The target is a bacterial 4Fe-4S ferredoxin-type domain-containing protein.

Target sequence: MVVITDECINCSACVDECENSAIYNAGEEFQLNGTTNAPLSEDYTFIVPELCTDCKSCIDVCAVSAIVEQ

Starting nanobody, numbered sequentially along the chain: EVQLVESGGGLVQPGGSLRLSCAASGRTDNILSMGWYRQAPGKGRELVAGIDVRRGKTGYADSVKGRFTISRDNAKNTLYLQMNSLRPEDTAVYYCAFNLLLYIDGRRRVPKYWGQGTLVTVSS

Computed backbone of the complex, before any changes:
């Protein structure tokens, strides 16, 4: 599972890299199964686990290494 | 909306230093983050250094860590990048960018605004 840690500085580089649109900016609502959901973080960029396919292309995009495998 | 203008680029020999500036005008009251990016010929644009404004957290790409320092001057709405120990590999167009936190059509959005870029060439 891929997660974004508090090392994130909110540059948004990873948001457009995800082909499944699983990555959202701090405070953004997201759609899951036709339902609007509250943001998973107000403080930094987050990944919606249910939308993530573990392709891991976002890890290499993050210049501050805030995106890690768990 | 915000307008960003970079300055300070130029030609410098390896081992030299440059200081880049990014002046912001317009609406600067809801800034989420600020950053310096670079794009070398034939490469994509990549983050070099960034600041999370609300947490005061800075971050650097591994390739510049220890050589570059990002800073800001709140009174002047200006972002800086001090570049020391420059290498030919640092040759690129450097861009500043701000991510703003705005409400657009009743939804929270985080648009990114870019400057026009300033060229840094490191060559003997």
């Amino acid at each position: 599972m891929v997660v974004i840690t508090d090392e994130c500085i909110n540059c948004s580089a990873c948001v457009d890299e995800c082909e499944n649109s699983a990555i959202y900016n701090a405070g953004e609502e997201f759609q899951l199964n036709g339902t609007t959901n509250a943001p998973l973080s107000e403080d930094y960029t987050f990944i919606v686990p249910e939308l993530c396919t573990d392709c891991k292309s976002c890890i290499d995009v993050c210049a501050v290494s805030a995106i890690v495998e768990q | 909306e915000v307008q960003l203008v970079e300055s300070g680029g130029g030609l410098v020999q390896p081992g030299g230093s440059l200081r880049l500036s990014c002046a912001a005008s317009g609406r600067t009251d809801n800034i989420l983050s600020m950053g310096w990016y670079r794009q070398a010929p034939g490469k994509g644009r990549e983050l070099v250094a960034g600041i999370d404004v609300r947490r005061g957290k800075t971050g650097y790409a591994d390739s510049v860590k220890g050589r570059f320092t990002i800073s800001r001057d709140n009174a002047k709405n200006t972002l800086y990048l001090q570049m020391n120990s420059l290498r030919p590999e640092d040759t690129a167009v450097y861009y500043c960018a701000f991510n703003l936190l705005l409400y657009i059509d009743g939804r929270r959005r985080v648009p990114k605004y870019w400057g026009q870029g300033t060229l840094v060439t490191v060559s003997s």

All structures here are predicted, and every binding outcome is inferred from them rather than measured.

The first variant introduces G59V and N99L into the starting nanobody, the initial parent. G59 in CDR2 grazes target I9 and V64, while N99 in CDR3 hydrogen-bonds to target S12. Predicted affinity falls sharply. The variant cannot be placed reliably on the target, so a lost hydrogen bond and crowding by valine are only possible causes.

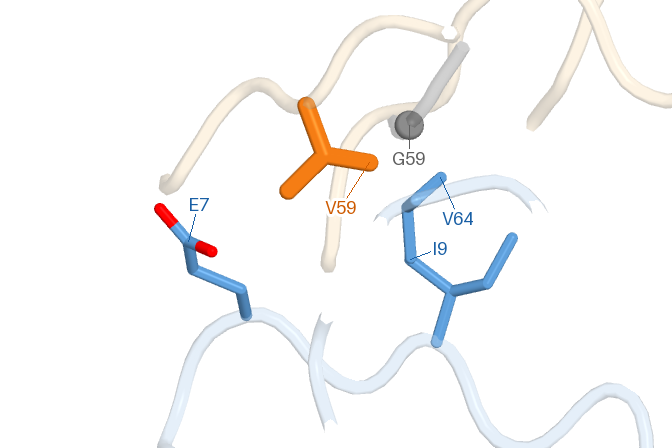
G59V near target E7, I9 and V64, with the old side chain gray, the new one orange and target residues blue. The close-ups each come from a single predicted structure, whose polar contacts are dashed; a bond that most other predictions lack is treated as absent in the text.

S33F replaces a CDR1 serine that rests against target N10 and hydrogen-bonds to its backbone. Predicted affinity is essentially unchanged, and the parent stays. Phenylalanine covers target I9, N10 and C11, and binder N99 gains a bond to the N10 backbone. These gains may only offset the loss of the serine's bond and of binder L32's contact with N10.

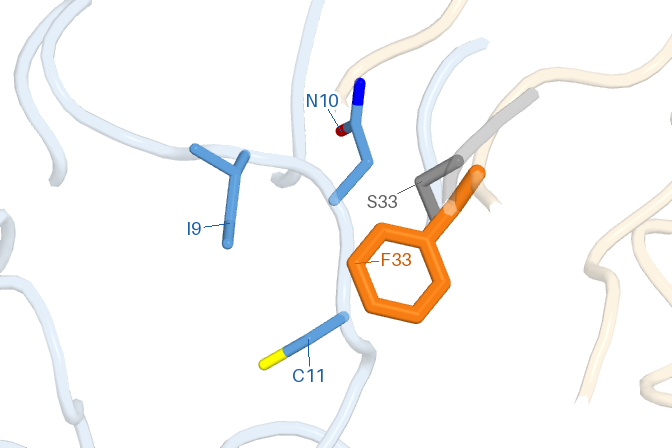
S33F beside target I9, N10 and C11.

L32Y and K57N alter the CDR1 leucine touching target N10 and a CDR2 lysine that lies against target E7 and I9, forming a salt bridge with E7. The pair is expected to reduce affinity greatly. No dependable complex emerges. Shorter, neutral asparagine cannot keep the salt bridge, but the bulky tyrosine may also contribute.

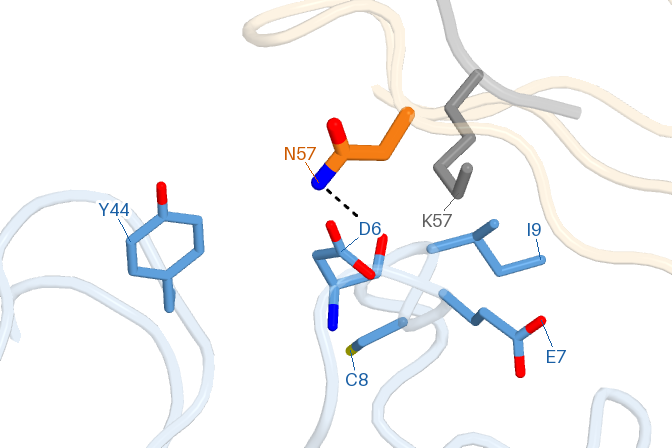
K57N with target D6 to I9 and Y44.

S33R changes the serine bonded to target N10, and R109V a CDR3 arginine that brushes target E28. This variant is predicted to bind much worse. Its binding geometry is uncertain. A long, charged side chain may fit poorly at position 33, though neither substitution is tested alone.

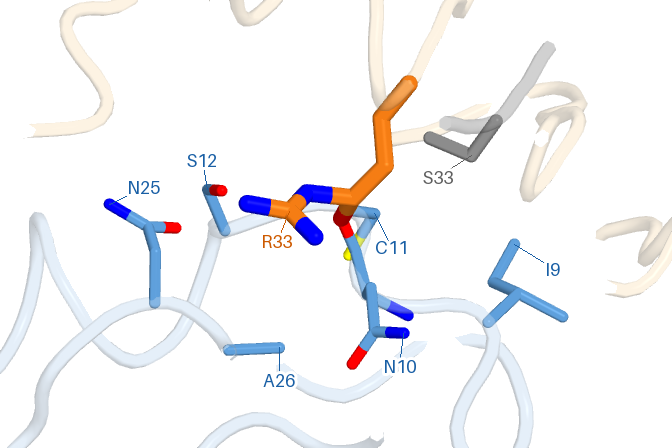
S33R among target I9 to S12, N25 and A26.

R55V removes a CDR2 arginine that hydrogen-bonds to the backbone of target D6 and C8. The result is a predicted loss. Valine finds no stable contact, and in this parent the missing bonds apparently outweigh new contacts from binder L32, R108 and K112 to target A26, G27 and S12, respectively.

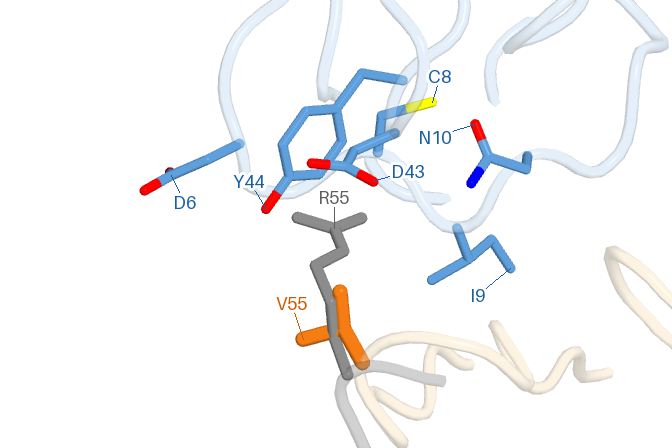
R55V near target D6, C8, D43 and Y44.

S33E and N99Y replace the small polar residues bonded to target N10 and S12. Together they are predicted to weaken binding severely. Without a trustworthy model of the complex, the cause is unclear, although added negative charge on an acidic target and crowding near S12 are both plausible.

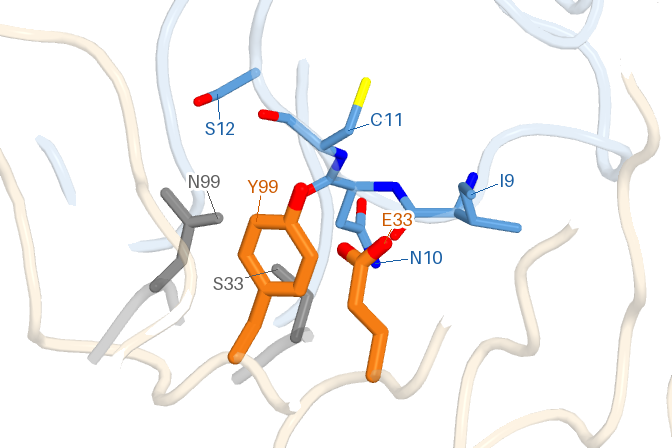
S33E and N99Y with target I9 to S12.

K57R keeps the positive charge of the lysine paired with target E7. Predicted affinity holds level, and the lysine stays. Arginine still touches E7 but moves the salt bridge to target D6 and bonds to its backbone, while framework Y37 loses its bond to target C11. This looks like an exchange of comparable interactions.

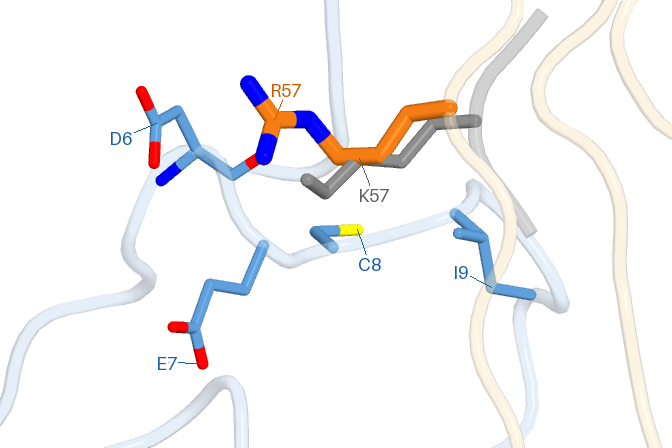
K57R beside target D6, E7, C8 and I9.

I51V shortens a CDR2 residue that scarcely reaches target I9. No appreciable change in affinity is predicted, and the substitution is not kept. Valine is equally peripheral, suggesting that the missing methyl group does little at the interface.

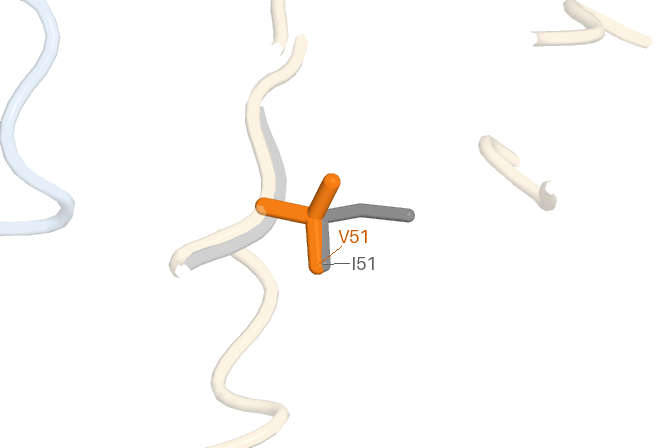
I51V, with no target residue close enough to be drawn.

G50L, at a CDR2 glycine in marginal contact with target I9, is combined with K57R, at the lysine paired with target E7. The variant is predicted to bind worse. Leucine lies against target I9, N10 and C11, and binder R108 gains bonds to target G27 and E29, but R57 bonds only to the D6 backbone, with no salt bridge. Since K57R alone is neutral, leucine is the likelier cause, perhaps because its bulk shifts CDR2.

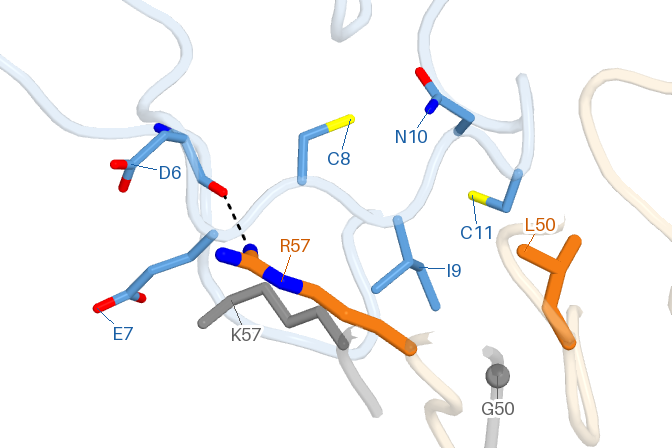
G50L and K57R along target D6 to C11.

L32F enlarges the leucine touching target N10, while K112L replaces a CDR3 lysine bonded to the backbone of target C11. Predicted binding is about the same, so the parent is retained. Phenylalanine reaches target A26 as well as N10, whereas L112 hardly meets C11. Extra packing may balance the lost bond, or both changes may matter little.

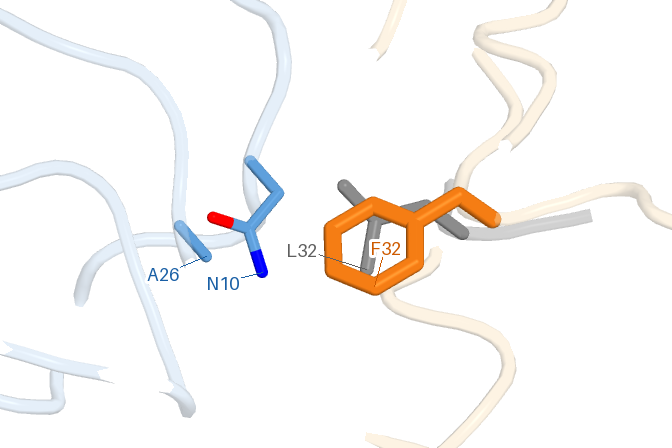
L32F with target N10 and A26.

V110A trims a CDR3 valine resting on target N25. It is expected to leave affinity much as it is and is not carried forward. Alanine touches target N25 and E28 and bonds to both through its backbone, while binder R107 and R108 gain contacts with target T36 and E29, respectively. These additions do not explain the unchanged outcome.

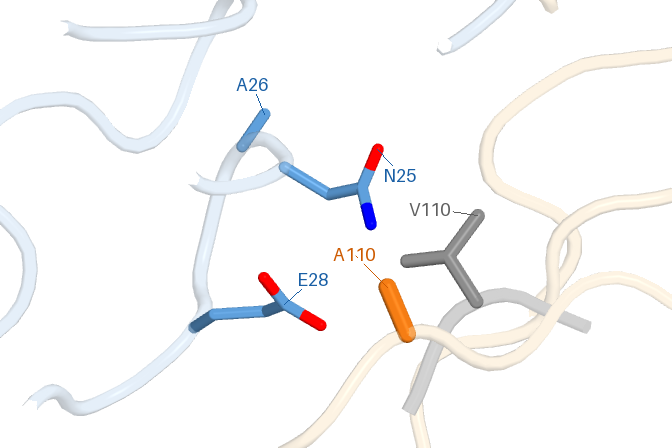
V110A near target N25, A26 and E28.

S33H puts histidine in place of the serine bonded to the backbone of target N10. Predicted affinity rises, and this variant becomes the parent. Histidine bonds to the backbone of target I9 and lies against N10 and C11. Binder N99 and R108 gain bonds to the target backbone, although L32 loses its contact with N10, and Y37 and L47 lose theirs with C11. Given the neutral result with phenylalanine, the advantage probably lies in a compact ring that can also hydrogen-bond.

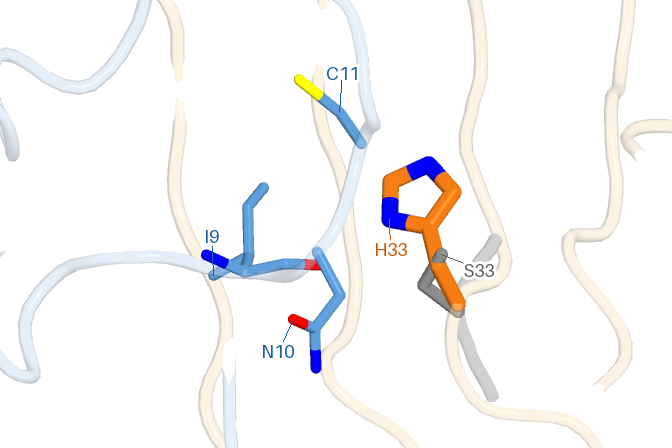
S33H beside target I9, N10 and C11.

D52N neutralizes a CDR2 aspartate that, in this parent, simply sits against target I9. The substitution is expected to enhance affinity and joins S33H in the parent. Asparagine keeps that contact and hydrogen-bonds to target N10 and to the backbone of C8 and D43, while binder R55 releases the D6 and C8 backbone. The likely reason is that an amide can donate hydrogen bonds to backbone carbonyls, which a carboxylate cannot.

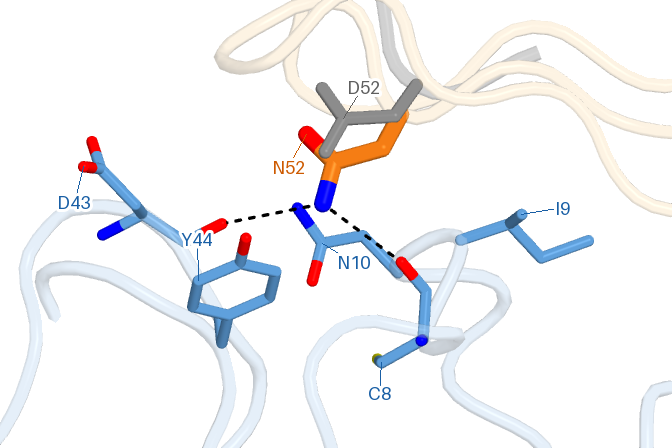
D52N among target C8, I9, N10, D43 and Y44.

N52E exchanges that asparagine, bonded to target C8, N10 and D43, for a longer, acidic residue. A large predicted loss follows, and N52 stays. Glutamate touches target I9, N10 and Y44 but makes none of those bonds. Binder R55 returns to the D6 and C8 backbone, giving up a salt bridge with target D43. Both acids thus trail asparagine, consistent with a site that prefers a neutral donor.

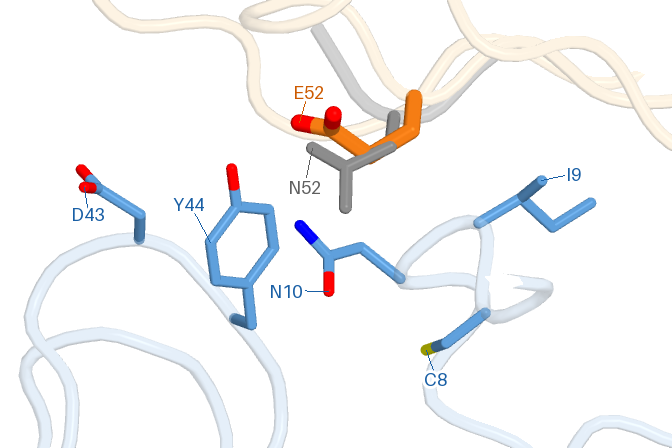
N52E among target C8, I9, N10, D43 and Y44.

R55V is now paired with R108N. In this parent, R55 lies against target D43 and Y44 and forms a salt bridge with D43. R108 in CDR3 touches target G27 and E29, bonds to the G27 backbone and pairs with target E42. The combination is predicted to strengthen binding and becomes the parent. Both salt bridges disappear, but valine keeps the packing on D43 and Y44, and N108 keeps the G27 bond while its backbone bonds to E29. The backbone of binder L32 also gains a bond to target N10. Valine may be tolerated now because N52 has taken over bonding to C8, though neither substitution can be credited separately.

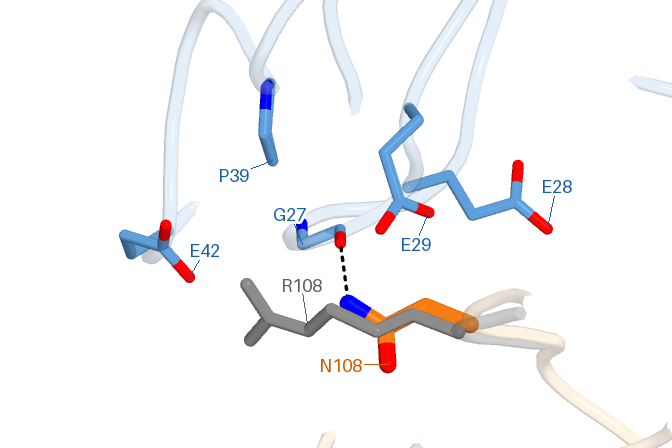
R108N near target G27, E28, E29, P39 and E42.

K57R is tried on this parent, where the lysine still forms a salt bridge with target E7. Predicted affinity again shows no clear change, and K57 is retained. Arginine touches E7 and engages target D6 through a salt bridge and a backbone bond, apparently trading one acidic partner for another.

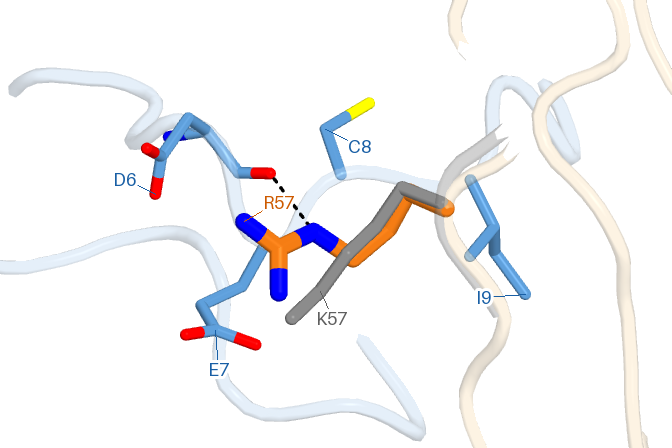
K57R with target D6, E7, C8 and I9.

The best design carries S33H, D52N, R55V and R108N. It is predicted to bind far better than the starting nanobody, and its interface is modelled with confidence.

Final sequence: EVQLVESGGGLVQPGGSLRLSCAASGRTDNILHMGWYRQAPGKGRELVAGINVRVGKTGYADSVKGRFTISRDNAKNTLYLQMNSLRPEDTAVYYCAFNLLLYIDGRNRVPKYWGQGTLVTVSS

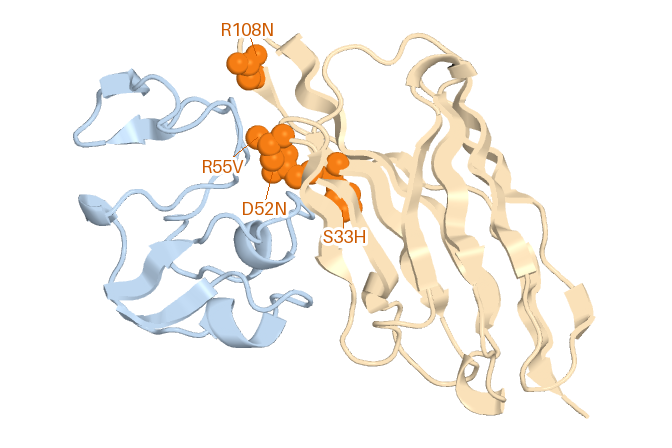
The final complex, with the target pale blue, the binder pale orange and the side chains that differ from the start as orange spheres.

The predictions favor a binder that meets the target's C8 to S12 loop with compact side chains able to hydrogen-bond to its backbone. The clearest preferences are histidine at binder position 33 and asparagine at 52, supported by N99 at target N10 and S12 and by framework L47 against target I9 and A63. At position 57, lysine and arginine serve about equally beside target D6 and E7. With H33 and N52 present, V55 against target D43 and Y44 and N108 along target G27 to E29 are favored as a pair, while binder R54 supplies a salt bridge to D43.

The predictions disfavor acids at position 52, valine at 55 in the starting context and, probably, bulk at 50. Variants with a charged residue at 33, a large hydrophobic or aromatic one at 99, or asparagine at 57 also fare badly, but each carries a second substitution. Extra contacts alone do not reliably raise predicted affinity, whereas both single substitutions that do raise it place a hydrogen-bond donor against the target's loop backbone.